The starting design is an antibody Fv that sits against an ArsR family transcriptional regulator, with VH making most of the contacts and VL touching one edge. Every structure here is a computed model, and every outcome is a prediction drawn from those models rather than a measurement.

Target: MIVFAEAADEPPIDALSELPPSAKLVYKVLEYDAPLTQSQLRDRTRLTKRTTRHALSILADANVVAEEVYPPDARMRQYRPVGGGIDDDPQVG

Starting design: VH: EVQLVESGGGVVQPGGSLRLSCVASGFTFRRYDMNWVRQAPGKGLEWVAFVYFRSSKKYYAESVRGRFTISRDDSKNTVFLQMDSLRPEDTAIYYCAKSLGYIRGRWLYHVFDHWGQGTLVTVSS VL: QSALTQPASVSGSPGQSITISCTGTSSDVEYLYAASWYRQHPGEAPKAIIFDVSKRPSGISNRFSGSKFGNTASLTISGLQAEDEADYYCAALGKNNETLFGGGTKVTVL

Predicted complex (target, then binder):
């Protein structure tokens, strides 16, 4: 069961409760220090490159982390907790 | 409906200080990034400062770095701009702007979907 | 000099289509990432009319359309009307986490 936070709220606690420890750790670090690149996450969590990528994939699938371009180098990505917004296309008038 | 109401503008001498406030309503303020954008008389738009939601990270235009401080108080739905060491070239209408946020798996913090009506800051002798 | 170049003015007659260009340089912007457009009538605050290159906020007429080719974003206004007379600004993300605005284009309806 996927519990979807309403646009105004924190991610629901149920969405995080079933995650592996590495994904919970990554999410906690993002709550404090986002946005962070994968490299910055590895530095803070001491997780391996593979574990960090896997954790982010899990968090993205759970719709609790968003990816954005890393402005200093557009080939890279940085990550942050999902905030407000719309999962669907914006309305067109 | 989203509303952003700026206040705190006025006339001040060079070297002086002002504190701008922007009170937000109609959306969950604590989940959105907030910006200040200014427009000098007869000129174009210039982004000034940006603060992430739930984060200590802040960004400033080079023209104001070291003199202006953006901050937010999520309990009051308010974003602030503390302006110190003001100069005549800081004279402008200052707009509060809300970042768009999350769309289609992307975070578009540099897109401003709602703007206030602005508050005028005049720096002159 | 603006990192995003727009023509200073564009004019057209009622009913015509006009296009405003916005071109970034490779040295100042990584890309025209999620380019946006803002309309400003005299004495009013800017209003978003296009975001993410081609999307319209709710309440914006489908006469407004956006596109991008290479490092140039374009705003097209079809069926030009008197109320379209305004200043138009493009915006994009800069390398230092800043939002970069174009210099603005004054649209005149003849």
């Amino acid at each position: 069961m996927i519990v979807f936070a309403e646009a105004a709220d924190e991610p629901p606690i149920d969405a995080l409760s079933e995650l592996p420890p590495s994904a919970k750790l990554v999410y906690k670090v993002l709550e404090y220090d986002a946005p962070l690149t994968q490299s910055q996450l590895r530095d803070r969590t001491r997780l391996t490159k593979r574990t960090t990528r896997h954790a982010l994939s899990i968090l993205a699938d759970a719709n609790v982390v968003a990816e954005e371009v890393y402005p200093p180098d557009a080939r890279m990505r940085q990550y942050r907790p999902v905030g407000g917004g719309i999962d669907d296309d914006p309305q067109v008038g | 409906e989203v509303q952003l109401v700026e206040s705190g503008g006025g006339v001040v001498q060079p070297g002086g200080s002002l504190r701008l406030s922007c009170v937000a309503s109609g959306f969950t303020f604590r989940r959105y990034d907030m910006n200040w954008v200014r427009q000098a008389p007869g000129k174009g738009l210039e982004w000034v400062a940006f603060v992430y939601f739930r984060s200590s990270k802040k960004y400033y235009a080079e023209s104001v770095r070291g003199r202006f401080t953006i901050s937010r108080d999520d309990s009051k739905n308010t974003v602030f701009l503390q302006m110190d060491s003001l100069r005549p070239e800081d004279t402008a209408i200052y707009y509060c702007a809300k970042s768009l946020g999350y769309i289609r798996g992307r975070w578009l913090y540099h897109v401003f979907d709602h703007w206030g009506q602005g508050t005028l800051v005049t720096v002159s002798s | 000099q603006s990192a995003l170049t727009q023509p200073a003015s564009v004019s057209g007659s009622p009913g015509q289509s006009i296009t405003i260009s916005c071109t970034g340089t490779s040295s100042d912007v990584e890309y025209l990432y999620a380019a946006s457009w803002y309309r400003q009538h005299p004495g009013e605050a800017p209003k978003a009319i296009i975001f993410d290159v081609s999307k319209r906020p709710s309440g914006i007429s489908n006469r407004f359309s956006g596109s991008k080719f290479g490092n140039t974003a374009s705003l097209t206004i079809s069926g030009l009307q008197a109320e379209d007379e305004a200043d138009y600004y493009c915006a994009a993300l800069g390398k230092n986490n800043e939002t970069l605005f174009g210099g603005g284009t004054k649209v005149t309806v003849l």

Numbering runs sequentially along each chain. Binder residues always carry VH or VL, and all others belong to the target.

The target's R80, on a strand, forms a salt bridge with VH D33 and is surrounded by the rings of VH Y52, VH F53 and VH W107. VH R30 and VH R54 pair with the acidic group of D9, E10 and E31. VH Y102 lies against A66 and V82, while VH Y109, VL Y33 and VL L93 cover E68, V69 and P71. Each mutant is built from and compared with the working design, the best so far.

Problem: VH D33 forms a salt bridge with target R80. What does VH D33K do?

Solution: Predicted affinity falls, and the swap is dropped. The mutant cannot be placed reliably, but the likely cause is that lysine turns attraction to the arginine into repulsion.

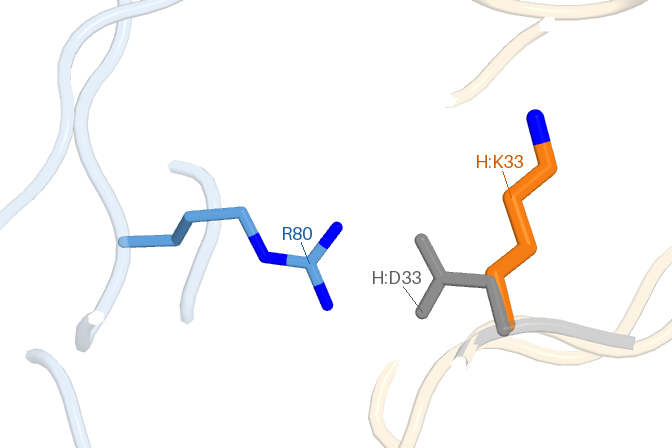
VH D33K laid onto the earlier pose beside target R80, with the old side chain gray, the new one orange and the target blue. Dashes in these pictures mark polar contacts in a single prediction; the text follows the consensus of the predictions, so the two can differ.

Problem: VH Y32 rests on target G84 and hydrogen bonds to the backbone of G85. How does VH Y32S fare?

Solution: It comes out about level, so tyrosine stays. Serine makes no steady contact, and the pose shifts. VH R31 trades its hold on D9, G83 and G84 for bonds to E31 and R80, which may offset the loss.

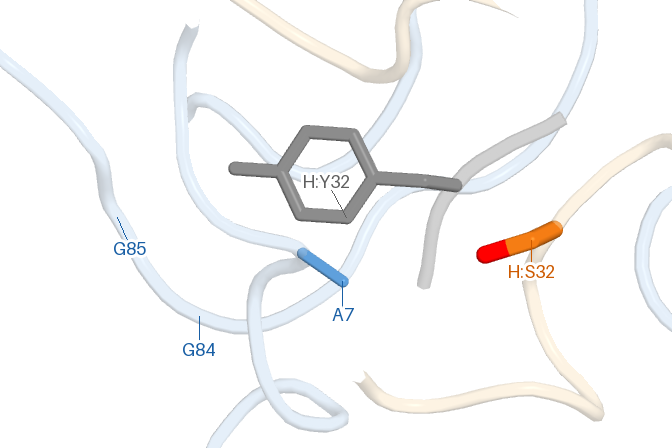
VH Y32S with target A7, G84 and G85.

Problem: VL K95 only grazes target P71 and P72. What follows from VL K95S?

Solution: The swap is predicted to impair binding and is discarded. No dependable pose emerges, and the lysine's faint contacts do not explain the result.

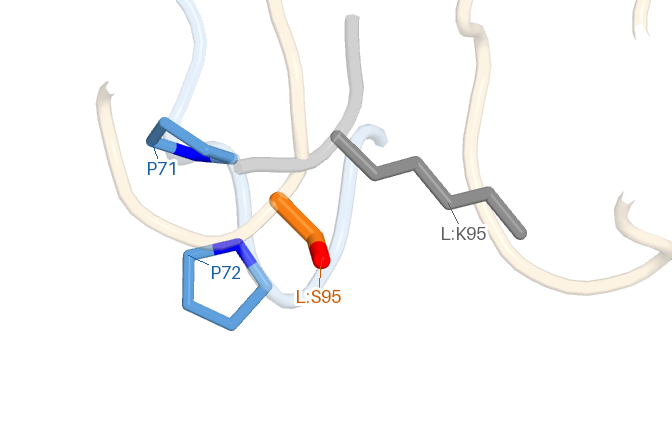
VL K95S beside target P71 and P72.

Problem: VL E30 brushes target A74. What if VL E30D shortens it?

Solution: Predicted affinity holds steady, and the working design stands. Aspartate has no lasting contact, and a few packing contacts change in VH. Trimming so peripheral a side chain while keeping its charge probably costs little.

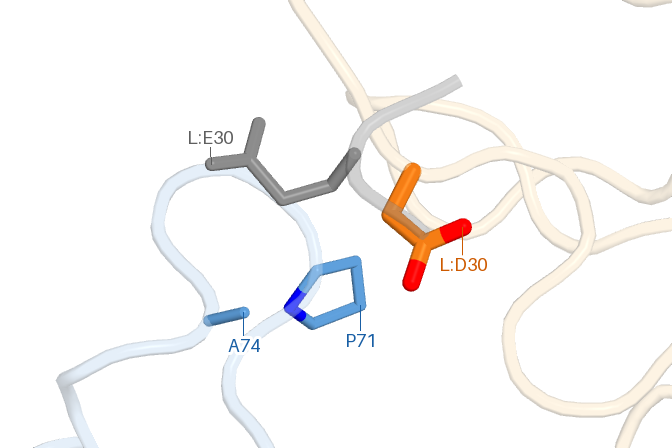
VL E30D near target P71 and A74.

Problem: VL P57 has no regular partner on the target. What does VL P57I bring?

Solution: The prediction hardly moves, so proline remains. Isoleucine does reach P90, but a small contact with the target's terminal loop may be worth little.

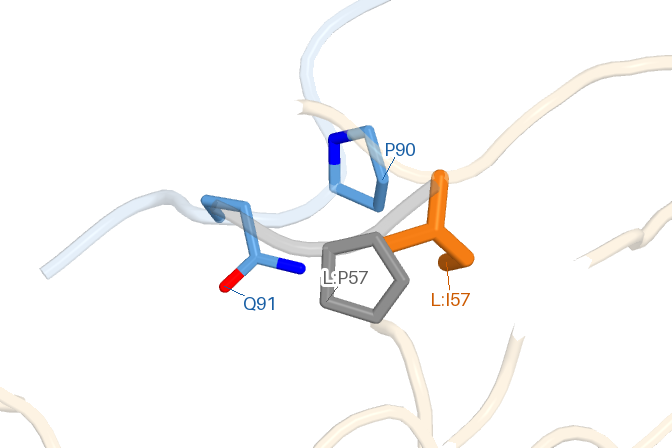
VL P57I with target P90 and Q91.

Problem: VH R106 makes glancing contact with target E67. How does VH R106I compare?

Solution: It is computed to be neutral and is not kept. Isoleucine settles against E67, the pose shifts, and VH K57 leaves A34. The arginine's charge was apparently contributing little, despite the nearby acid.

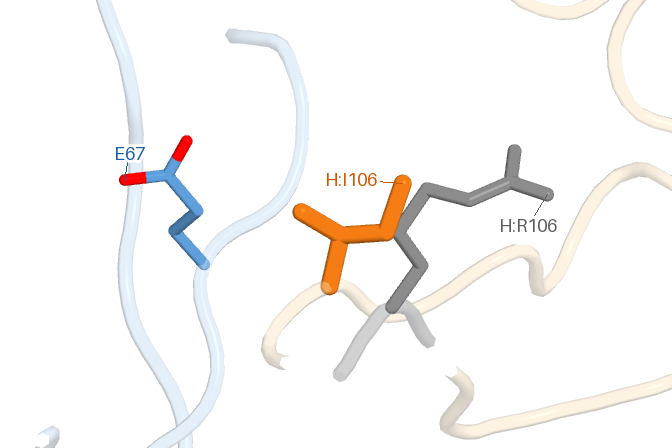
VH R106I beside target E67.

Problem: VH D33 pairs with target R80, and VH Y109 leans on E68. What happens with VH D33M and VH Y109I together?

Solution: The mutant comes out behind in the prediction and is set aside. Its placement is uncertain. Methionine cannot form the salt bridge, a plausible cause, though losing the ring of VH Y109 could also matter.

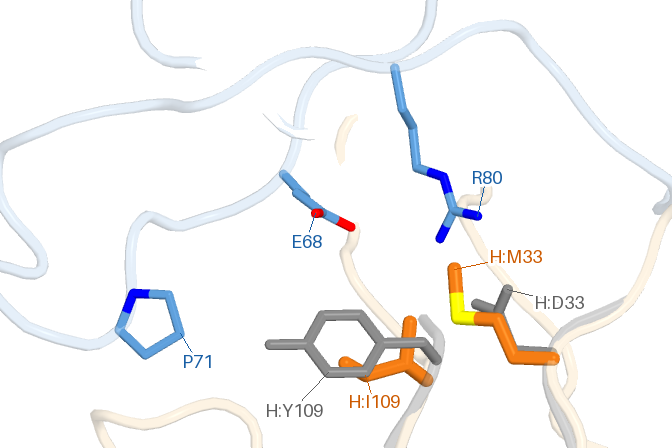
VH D33M and VH Y109I laid onto the earlier pose, with target E68, P71 and R80.

Problem: VH I103 skims target I86, and VL L93 rests against P71. What comes of VH I103D with VL L93S?

Solution: Predicted binding is about the same, and neither swap is carried forward. The aspartate still skims I86, while the serine lets go of P71. In the shifted pose VH K57 leaves P35, but VL F51 meets I86, perhaps in compensation.

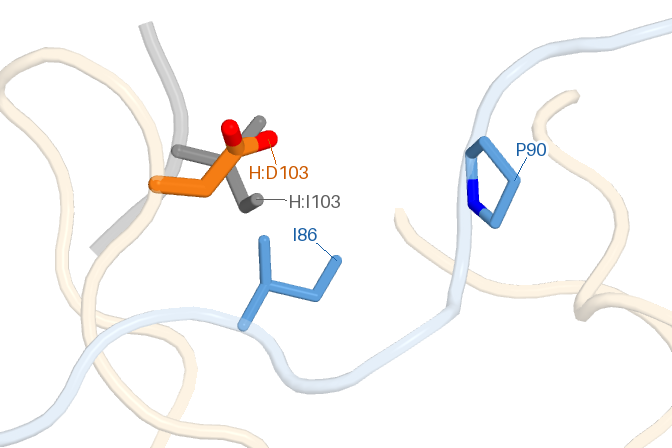
VH I103D near target I86 and P90.

Problem: VH Y52 lies against target P35 and R80. What is the effect of VH Y52K?

Solution: It is computed to be unfavorable, so tyrosine stays. There is no trustworthy pose to inspect, but replacing a flat packing surface with a positive charge probably suits R80 poorly.

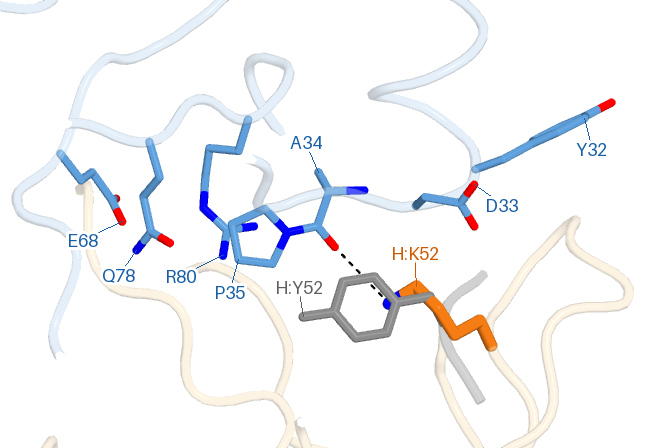
VH Y52K among target residues including P35, E68, Q78 and R80.

Problem: VL R56 makes no sustained contact with the target. Where does VL R56T lead?

Solution: The prediction is essentially unchanged, and the swap is left out. Threonine finds no partner either. Elsewhere VH R104 gains a salt bridge with D88, without evident net benefit.

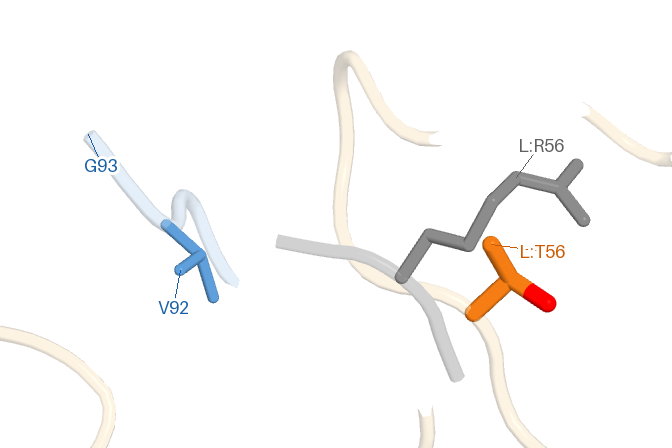
VL R56T with target V92 and G93.

Problem: VL N97 lightly touches target P71. How does VL N97W turn out?

Solution: Predicted affinity rises, and this mutant becomes the working design. Tryptophan spreads over Y70 and P71. Aromatic rings pack well against both tyrosine and proline, which likely explains the gain. Meanwhile VH R54 picks up a hydrogen bond to the backbone of D9, and VH R31 loses its packing there.

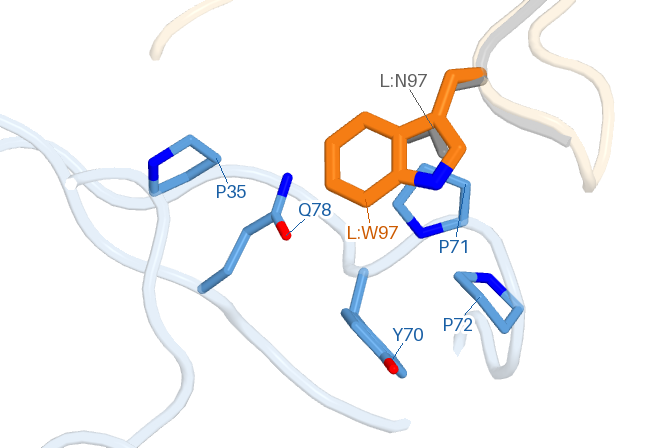
VL N97W with target residues including Y70, P71 and P72.

Problem: VH D33 still bridges to target R80, and VH Y109 still contacts E68. What about VH D33T with VH Y109Q?

Solution: Predicted affinity falls sharply, and both swaps are rejected. The model gives no reliable pose. All three mutants lacking VH D33 have fallen behind, which suggests that the salt bridge matters, although this pair's effects cannot be separated.

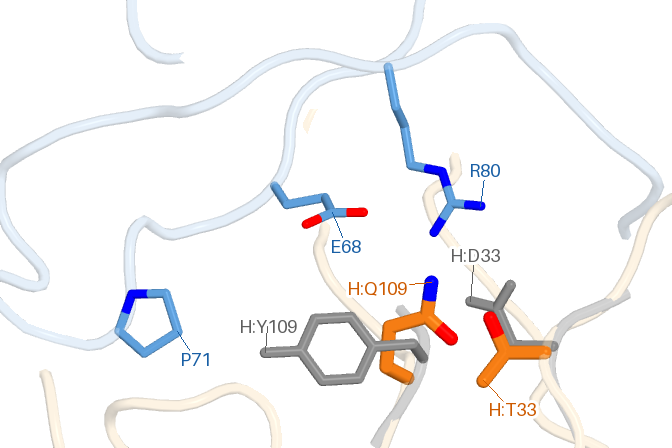
VH D33T and VH Y109Q laid onto the earlier pose, with target E68, P71 and R80.

Problem: VH Y109 sits against target E68. What does VH Y109W do on its own?

Solution: It ties with the working design in the prediction and is not adopted. Tryptophan reaches P71 as well as E68, but hydrogen bonds from VH Y52 to E68 and from VH W107 to E67 disappear. The gains and losses may cancel.

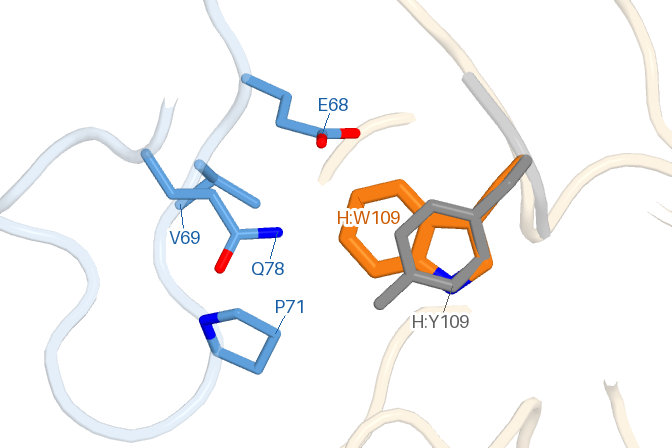
VH Y109W with target E68, V69, P71 and Q78.

Problem: VH Y102 hydrogen bonds to target N63, lies on A66 and V82, and pairs its backbone with those of G84 and I86. How does VH Y102V fare?

Solution: The mutant comes out ahead in the prediction and takes over as the working design. Valine keeps only the A66 contact, the pose shifts, and VH W107 gains V82. The shorter contact list does not explain the improvement, though a less bulky residue may let the loop seat more comfortably.

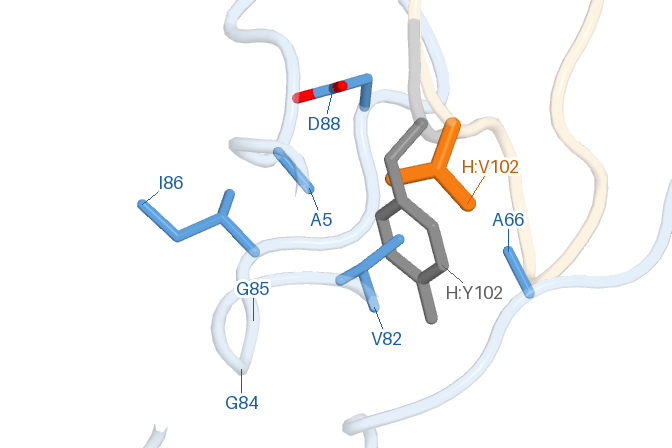
VH Y102V among target residues including A66, V82, G84 and I86.

Problem: The new VH V102 touches target A66. What happens with VH V102L?

Solution: Leucine is predicted to improve binding and joins the working design. Its backbone now hydrogen bonds with D88, while VH R31 loses a salt bridge with E6. Because the new bonds come from the main chain, the side chain probably helps indirectly, perhaps because leucine restricts backbone shape less than beta-branched valine.

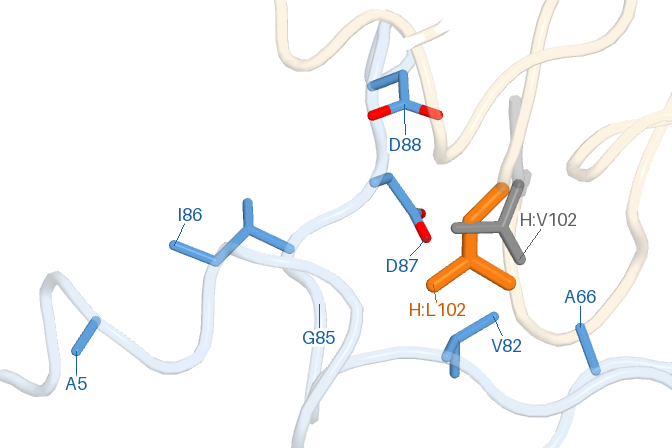
VH V102L among target residues including A66, G85, I86 and D88.

Problem: VH Y32 now only brushes target D88. What does VH Y32G do?

Solution: It comes out far behind in the prediction and is dropped. Glycine holds no contact, and the pose shifts. Some contacts form elsewhere, but VH R54 and VH Y109 lose hydrogen bonds to the backbones of E31 and V69. Serine was tolerated here, albeit in an earlier design, so glycine may make the loop too flexible.

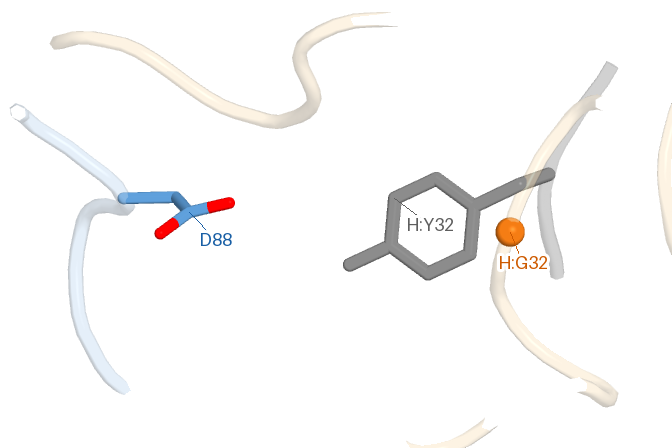
VH Y32G beside target D88.

Problem: VH R31 rests on target D9, while VH W107 covers A66, R80 and V82 and pairs backbones with E67. What results from VH R31Y with VH W107E?

Solution: The pair is computed to be strongly unfavorable, and neither swap is kept. In a shifted pose, the tyrosine lies on G83 and G84. The glutamate keeps the E67 bond and gains a salt bridge with R80, but gives up A66 and V82. A new charge pair may be poor compensation for lost nonpolar packing, though either swap could be responsible.

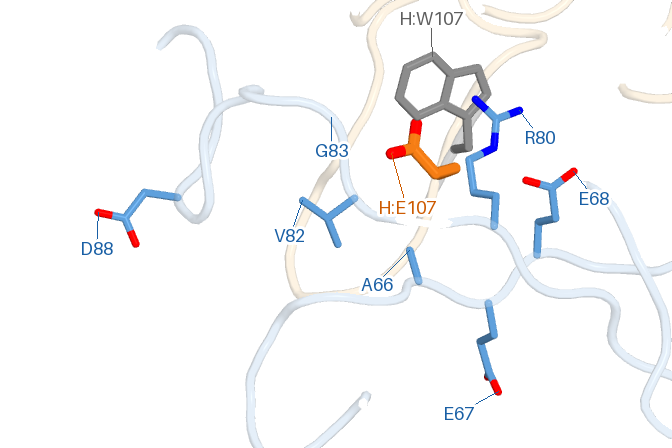
VH W107E among target residues including A66, E67, R80 and V82.

Problem: VH Y109 contacts target E68 and hydrogen bonds to the backbone of V69, a residue that VL Y33 also touches. How do VH Y109F and VL Y33F fare together?

Solution: Predicted affinity rises, and both swaps are kept. VH F109 spans E68, V69 and P71, and VL F33 covers V69 and A74. Elsewhere VH T28 bonds to D9 and VL S58 to D89, while VH Y52 loses contacts with E68 and R80. Rings without hydroxyls may fit this largely nonpolar patch better, but neither swap can be credited alone.

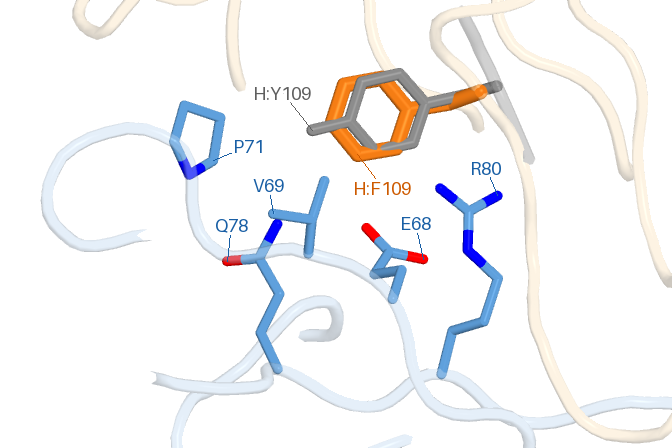
VH Y109F among target residues including E68, V69 and P71.

That mutant is the best design overall. It carries VH Y102L, VH Y109F, VL Y33F and VL N97W, has a confidently modelled interface, and comes out far ahead of the start in the prediction.

Final design: VH: EVQLVESGGGVVQPGGSLRLSCVASGFTFRRYDMNWVRQAPGKGLEWVAFVYFRSSKKYYAESVRGRFTISRDDSKNTVFLQMDSLRPEDTAIYYCAKSLGLIRGRWLFHVFDHWGQGTLVTVSS VL: QSALTQPASVSGSPGQSITISCTGTSSDVEYLFAASWYRQHPGEAPKAIIFDVSKRPSGISNRFSGSKFGNTASLTISGLQAEDEADYYCAALGKNWETLFGGGTKVTVL

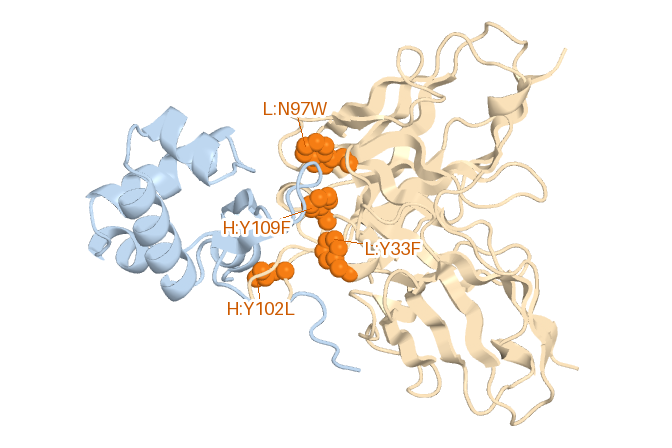
The final complex, with the target pale blue, the binder pale orange and the side chains that differ from the start as orange spheres.

What does this target want from a binder? Around its R80, the predictions favor an acid flanked by aromatic rings: VH D33 for the salt bridge, VH F53 and VH W107 against the arginine, and VH Y52 nearby on P35 and Q78. Along the stretch from E68 to A74 they favor broad nonpolar side chains, most clearly VL W97 and, as a pair, VH F109 and VL F33. At VH position 102 they prefer an aliphatic residue to tyrosine, with leucine ahead of valine. In the final model that leucine lies on G85 and I86 and bonds through its backbone to D88, while VH T28, VH R30 and VH R31 gather around the acidic D9.

The predictions argue against placing lysine near R80, replacing VH D33, putting glycine at VH position 32, cutting VL K95 to serine, or combining VH R31Y with VH W107E. They also give little reward for an isolated new contact with E67 or P90, favoring instead a binder that preserves the charge pair at R80 and covers the nonpolar surface around P71.